# Fitting a nanobody to an anti-sigma F factor antagonist

The target is the anti-sigma F factor antagonist from Bacillales Family X. Incertae Sedis, and the binder is a 119-residue nanobody.

Target sequence: MFALETEKRDQVLIVRLSGELDHHTAPELRTALDRAIDGDGVRDIVLNLSALSFMDSSGIGVLLGRYKKVQSVGGRLVVCGLGPTVRRIFELAGLLKILTVAASEAEALDALGVA

Starting nanobody: QVKLEESGGGLVQAGRSLRLSCAASEHSSSILTMGWFRQAPGKERESVAVIIVIVGSTSYADSVKGRFTISRDNAKKTLYLQMNSLKPEDTAVYYCAALSVRTLEYDSWGQGTQVTVSS

In silico complex, binder last:
């Protein structure tokens, strides 16, 4: 079952996904991130995928769209916690050359200057 | 499963051009890449050109780089291979294929279309 949990630290939103990110569940992620960026004062996003077991091209599209949206407001989106299956999907979809990837939430927060 | 059907093959003189088309039965969010492969008589199937669907980046075998162009029309669910400056060495059966996000392998293939380049 897909689940989305959030934790806000100042202008940084930590988003933790579990389950599968596909055409049924991707709209929930899009809505949550858009609200945070547009209305909740969030500039930077840490997207923790460590409990995500699968992602398809619908999920990839939402990820890339929100990556570009965060950049447009001067922020950064950092992805972390890629398991083997999702990492392989990222490789085959060409995402490792586009997205900033950290090993963990701690590393992602360090990269954003939030210690 | 995506059904793939190639067209556009035939007999052509060296130095001329052909455009191959691959019609997909349905646009699927489970496809990560699509590509053209070929198999000449007595040889193993080889990758010719690949496109990464969501980001649009392409790659080519060294033997066709600069001569062949892969492209995709999302609205028509069609993959193309423009083959310019054809050589007799390009003679082969050409296959369209799609890489599945579920299997992480090319598991959808067309039946192939014959391209024959005469000198």
């Amino acid at each position: 079952m897909f689940a989305l949990e959030t934790e806000k630290r100042d202008q940084v939103l930590i988003v933790r996904l579990s389950g599968e990110l596909d055409h049924h569940t991707a709209p929930e992620l899009r809505t949550a991130l858009d609200r945070a960026i547009d209305g909740d004062g969030v500039r930077d996003i840490v997207l923790n995928l460590s409990a995500l077991s699968f992602m398809d091209s619908s999920g990839i599209g939402v990820l890339l769209g929100r990556y570009k949206k965060v950049q447009s407001v001067g922020g950064r989106l950092v992805v972390c916690g890629l398991g083997p299956t999702v990492r392989r999907i990222f490789e085959l979809a060409g995402l490792l050359k586009i997205l900033t990837v950290a090993a963990s939430e701690a590393e992602a927060l360090d990269a954003l200057g939030v210690a | 499963q995506v059904k793939l059907e190639e067209s556009g093959g035939g007999l052509v003189q060296a130095g001329r051009s052909l455009r191959l088309s691959c019609a997909a039965s349905e646009h699927s969010s489970s496809i990560l890449t699509m590509g053209w492969f070929r198999q000449a008589p007595g040889k193993e199937r080889e990758s010719v050109a690949v496109i990464i669907v969501i980001v649009g980046s392409t790659s080519y075998a060294d033997s066709v780089k600069g001569r062949f162009t892969i492209s995709r029309d999302n609205a028509k669910k069609t993959l193309y291979l423009q083959m310019n400056s054809l050589k007799p060495e390009d003679t082969a059966v050409y296959y369209c294929a799609a890489l599945s996000v579920r299997t992480l392998e090319y598991d959808s293939w067309g039946q192939g279309t014959q391209v024959t380049v005469s000198s």

The target's site combines helical residues, including Ser57, Ile60, Ile89 and Leu92, with loop residues such as Glu20, Phe54, Asp56 and Lys97. Numbering is sequential along each chain, following no antibody scheme.

All structures and outcomes here are computed predictions, untested by experiment. Each mutant is built from and compared with the reference, meaning the best design so far.

## CDR1 and CDR2

Binder Leu32, in CDR1, rests against target Ile89 and Leu92. What does L32P do to binding?

Prediction: It weakens binding greatly. No reliable pose emerges; proline may distort the loop and sacrifice leucine's hydrophobic contacts.

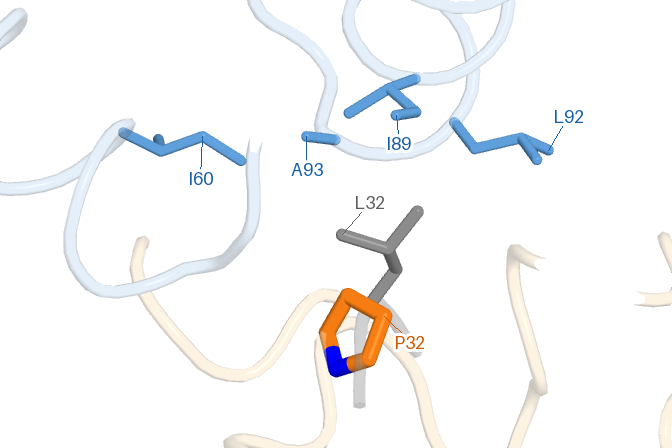
L32P is laid onto the reference pose near target Ile89 and Leu92, with the old side chain gray, the new one orange and target residues blue. Each close-up shows one of several predicted models, with close polar atoms joined by dashes; the text counts only contacts that most of the models share.

Binder Ile54, in CDR2, touches target Ile60. Is I54V a gain, a loss or a wash?

Prediction: A gain, and this mutant becomes the reference. Val54 touches target Ser57 as well as Ile60, and binder Ile31 gains a backbone hydrogen bond to that serine. The shorter side chain may let the loops settle closer.

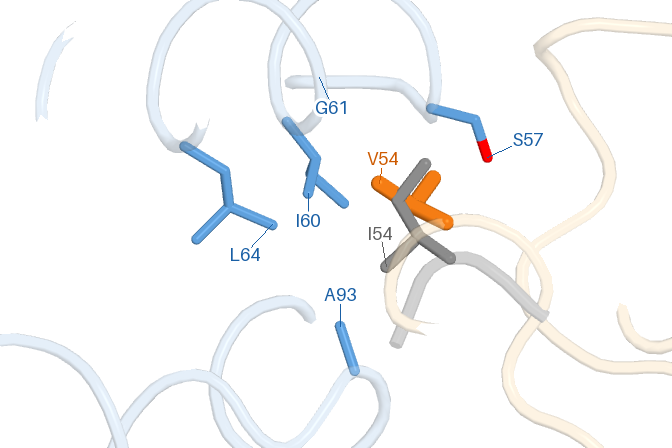
I54V is shown with target Ser57, Ile60 and Gly61.

In CDR1, binder Ser29 hydrogen-bonds to target Asp56 and, through backbone, Ser57, while binder Leu32 meets target Ile89 and Leu92. If you tried S29A+L32M, what would you anticipate?

Prediction: A steep decline. The binder cannot be placed with confidence. Losing the serine hydroxyl or leucine's branched shape could each be responsible.

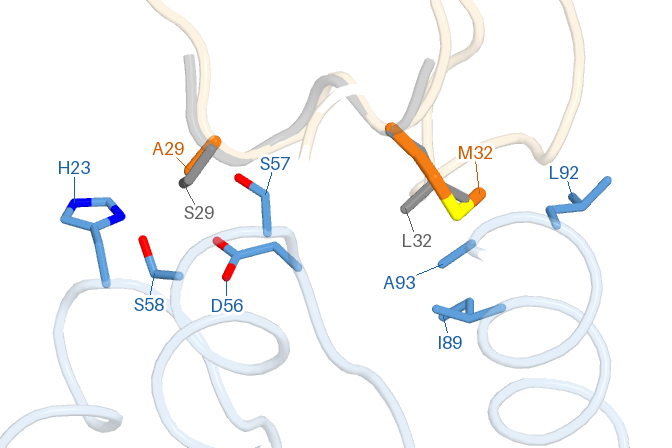
S29A+L32M is shown with target Asp56, Ser57, Ile89 and Leu92.

Binder Ile31 makes a backbone hydrogen bond to target Ser57, and its neighbor Leu32 contacts target Ile89 and Leu92. Is I31T+L32H an upgrade over the reference?

Prediction: No, it is a major downgrade. No dependable pose results, though polar histidine plausibly suits the hydrophobic helix face poorly.

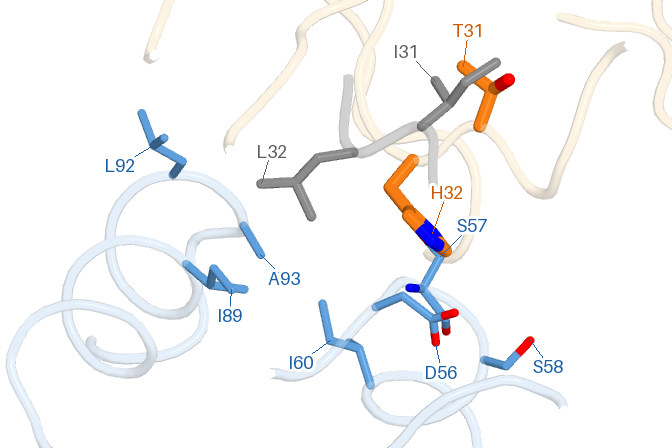
I31T+L32H is laid onto the reference pose near target Ser57, Ile89 and Leu92.

Binder Thr33 in CDR1 grazes target Leu92, and binder Val55 in CDR2 touches target Ile98. How does T33V+V55I fare against the reference?

Prediction: It fares better, and both replacements are kept. Val33 still only brushes Leu92, while Ile55 reaches target Gly94 as well as Ile98. That added packing is a plausible cause, although neither replacement is tried alone.

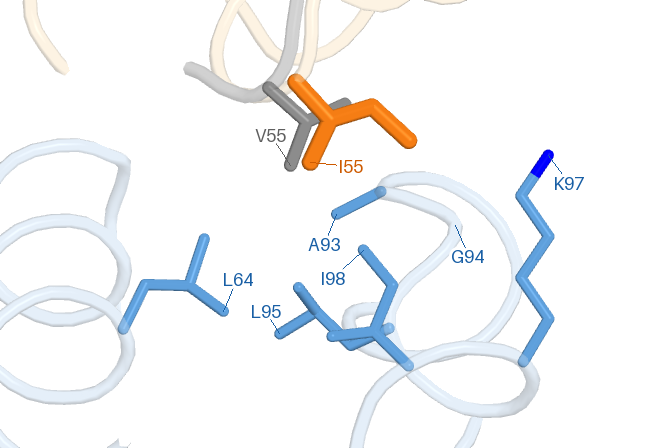
V55I is shown with target Gly94, Lys97 and Ile98.

## CDR3 and its neighboring loops

Binder Val33 lightly touches target Leu92. Binder Arg102, in CDR3, forms a salt bridge with target Glu20 and lies against Phe54. Judge V33Y+R102K: does binding drop?

Prediction: Yes, it drops sharply. The pose is uncertain. Tyrosine may crowd the interface, or lysine may keep the charge without matching arginine's reach.

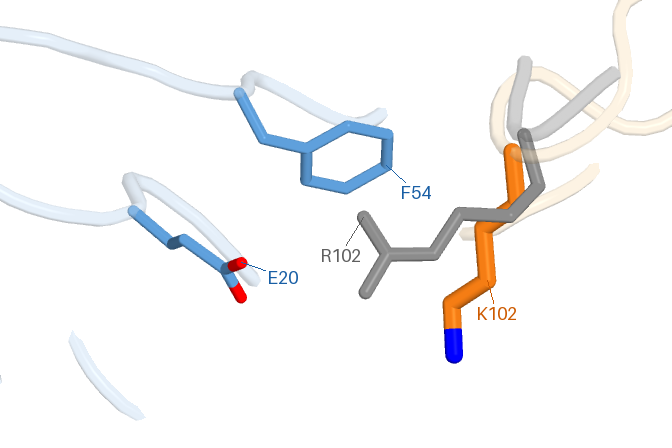
R102K is shown with target Glu20 and Phe54.

In CDR3, binder Val101 contacts target Phe54, Asp56 and Ile89, and binder Leu104 contacts target Arg88 and Leu92. What does V101Y+L104T do to binding?

Prediction: It weakens binding severely. No convincing complex forms in the model. Tyrosine may be too bulky, while threonine offers the helix less hydrophobic surface.

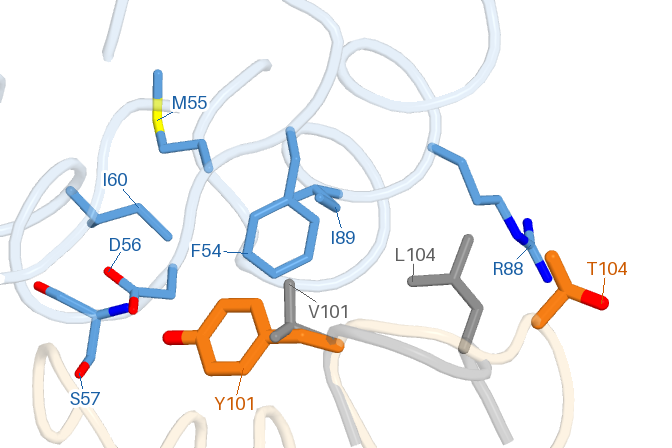
V101Y+L104T is shown with target Phe54, Asp56, Arg88 and Ile89.

Binder Val101 sits among target Phe54, Asp56 and Ile89. A quick check on V101L alone: gain, loss or wash?

Prediction: A large loss. The binder finds no reliable placement. Because leucine is also hydrophobic and only one carbon larger, space here is probably tight.

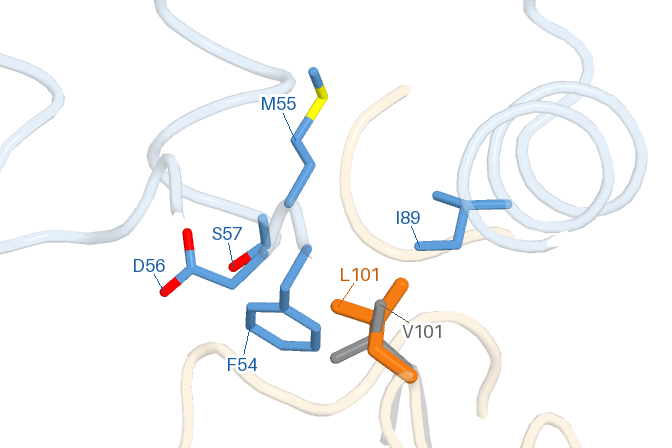
V101L is shown with target Phe54, Asp56 and Ile89.

Binder Ser29 hydrogen-bonds with target Asp56 and Ser57, and binder Leu104 leans on target Arg88 and Leu92. What would you expect from S29F+L104P?

Prediction: A marked decline. With no trustworthy pose, the cause is unclear, but phenylalanine removes a hydroxyl and proline could reshape CDR3.

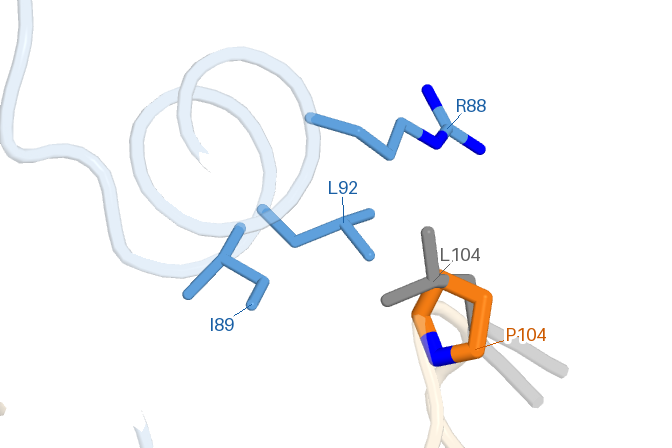
L104P is shown with target Arg88, Ile89 and Leu92.

Binder Ile52, in CDR2, touches target Ala93, and binder Val101 meets target Phe54, Asp56 and Ile89. Is I52W+V101L an upgrade?

Prediction: No, it is a large downgrade. Trp52 hydrogen-bonds to the backbone of target Leu92 and lies against Leu92 and Lys97. Binder Ile55 also reaches Lys97, and Leu101 keeps valine's partners. However, binder Ser29 and Ile31 each lose backbone hydrogen bonding to target Ser57, and binder Leu32 leaves target Ile89. The added bulk may pry CDR1 away, outweighing the new contacts.

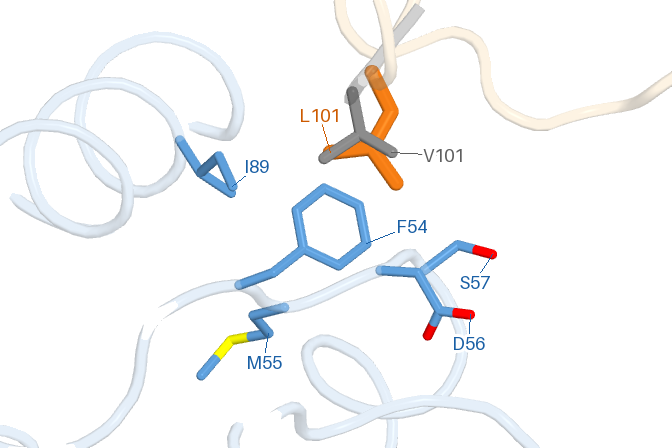
V101L is shown with target Phe54, Asp56, Ser57 and Ile89.

## Polar contacts and the packing around them

Binder Ser29 hydrogen-bonds to target Asp56 and has backbone bonds with target Ser57. How does S29Q compare with the reference?

Prediction: It fares worse. Gln29 keeps the backbone bonds and touches target His23, but the Asp56 bond disappears. Glutamine is probably too long to stand in for serine's hydroxyl.

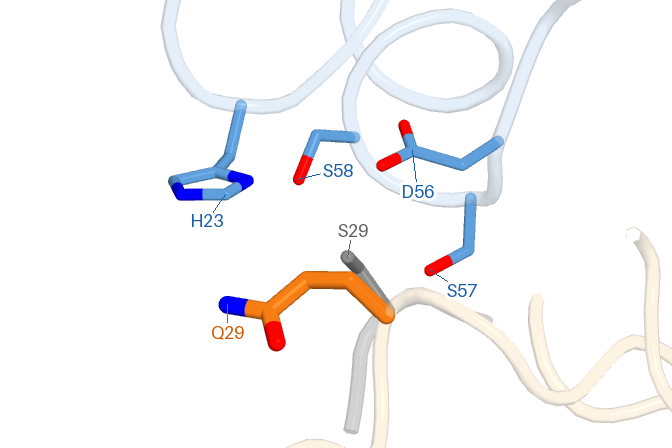
S29Q is shown with target His23, Asp56 and Ser57.

Binder Arg102 pairs with target Glu20 and rests on Phe54. Judge R102M: does binding drop?

Prediction: Yes, it drops steeply. Met102 retains the Phe54 contact but cannot form the salt bridge, suggesting that packing alone does not replace the charge pair.

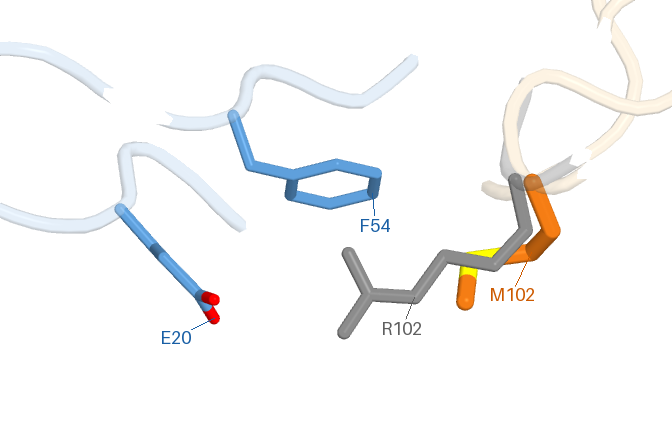
R102M is shown with target Glu20 and Phe54.

In CDR3, binder Leu99 touches target Leu92, while binder Arg102 engages target Glu20 and Phe54. What does L99W+R102K do to binding?

Prediction: It weakens binding greatly, leaving no credible pose. Both Lys102 mutants fare badly, but each also introduces a large aromatic residue, so lysine cannot be singled out.

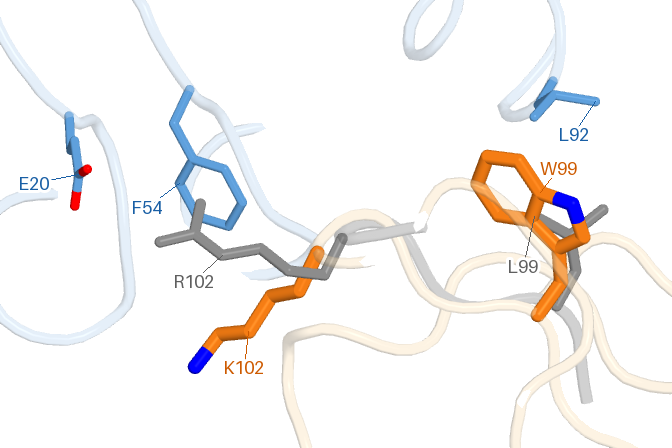
L99W+R102K is shown with target Glu20, Phe54 and Leu92.

Binder Ile55 lies against target Gly94 and Ile98, and binder Leu104 against target Arg88 and Leu92. Is I55E+L104I a gain, a loss or a wash?

Prediction: A heavy loss. The binder's position is unresolved. Glutamate may put a charge against nonpolar surface, and isoleucine's different branching may fit the helix poorly.

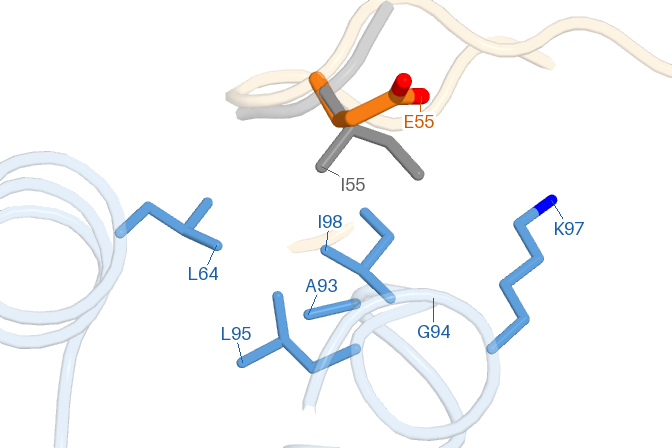
I55E is laid onto the reference pose near target Gly94, Lys97 and Ile98.

Binder Ile55 contacts target Gly94 and Ile98, and binder Arg102 contacts target Glu20 and Phe54. If you tried I55V+R102L, what would you anticipate?

Prediction: A decline. Val55 keeps Ile98 but loses Gly94, and Leu102 keeps Phe54 but loses the salt bridge. Both losses may contribute, though the contacts do not explain why the decline is milder than with R102M.

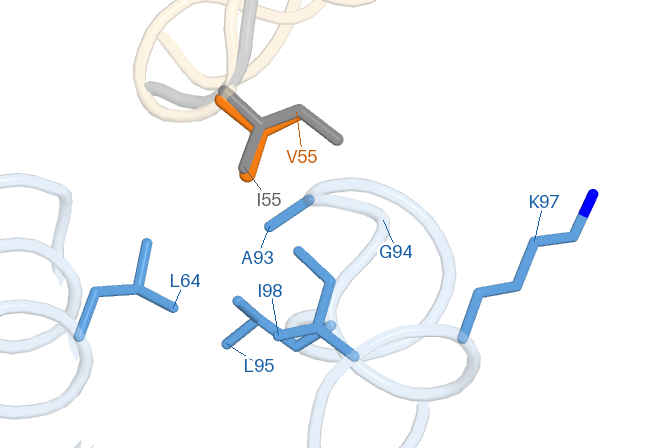
I55V is shown with target Gly94 and Ile98.

Binder Ile31 has a backbone hydrogen bond to target Ser57, while binder Arg102 bridges to target Glu20 and touches Phe54. Is I31R+R102L an upgrade?

Prediction: No, it is a severe downgrade. No pose is well supported. Leucine cannot pair with Glu20, and a long, charged arginine may additionally unsettle CDR1.

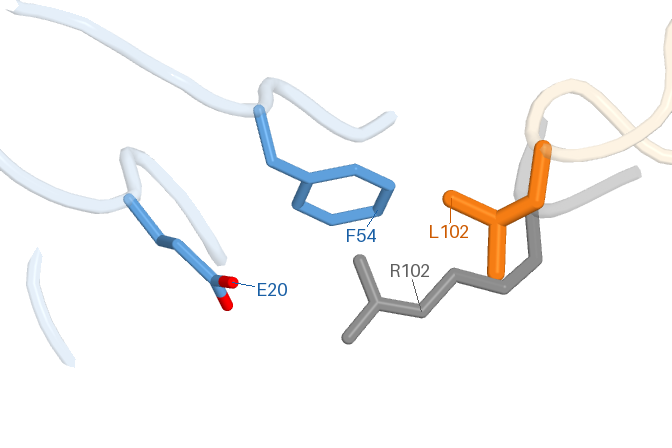
R102L is laid onto the reference pose near target Glu20 and Phe54.

The binder's own Ser57, in CDR2, has no lasting target contact, while binder Val101 touches target Phe54, Asp56 and Ile89. How does S57E+V101A fare against the reference?

Prediction: It fares far better and becomes the reference. Glu57 forms a salt bridge with target Lys97, and Ala101 keeps Phe54 and Asp56 while releasing Ile89. The new charge pair, relief of crowding, or both could explain the gain.

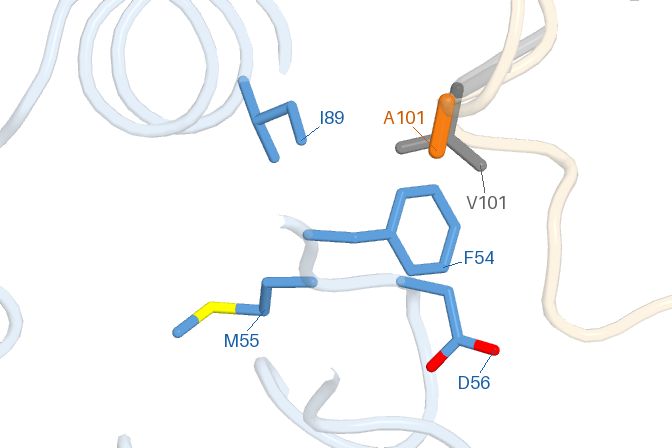
V101A is shown with target Phe54, Asp56 and Ile89.

## The whole interface

The best design carries T33V+I54V+V55I+S57E+V101A. It is predicted to bind far better than the starting nanobody, with a confidently modelled interface.

Final sequence: QVKLEESGGGLVQAGRSLRLSCAASEHSSSILVMGWFRQAPGKERESVAVIIVVIGETSYADSVKGRFTISRDNAKKTLYLQMNSLKPEDTAVYYCAALSARTLEYDSWGQGTQVTVSS

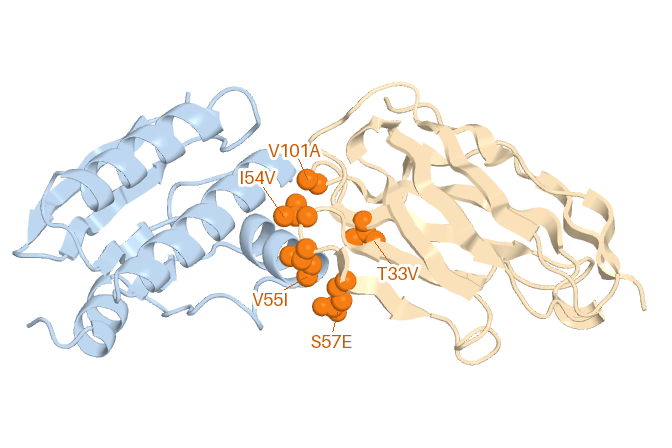
The final complex shows the target in pale blue and the binder in pale orange, with side chains that differ from the start as orange spheres.

The predictions favor modest hydrophobic side chains against the target's nonpolar surface. Binder Leu32, Leu99 and Leu104 cover the helix bearing target Ile89 and Leu92. Binder Ile52, Val54 and Ile55 meet target Ala93, Ile60 and Ile98, respectively. Binder position 101 appears to need a small residue beside target Phe54 and Asp56.

They also favor well-matched polar partners: binder Ser29 for target Asp56, binder Arg102 for target Glu20, and CDR1 backbone bonds to target Ser57. Binder Glu57 complements target Lys97, although its benefit is seen only together with Ala101.

The clearest things to avoid in the binder are proline at 32, glutamine at 29, leucine at 101 and loss of the positive charge at 102. Large aromatics added at the interface and glutamate at 55 are also disfavored, though that evidence comes only from paired replacements.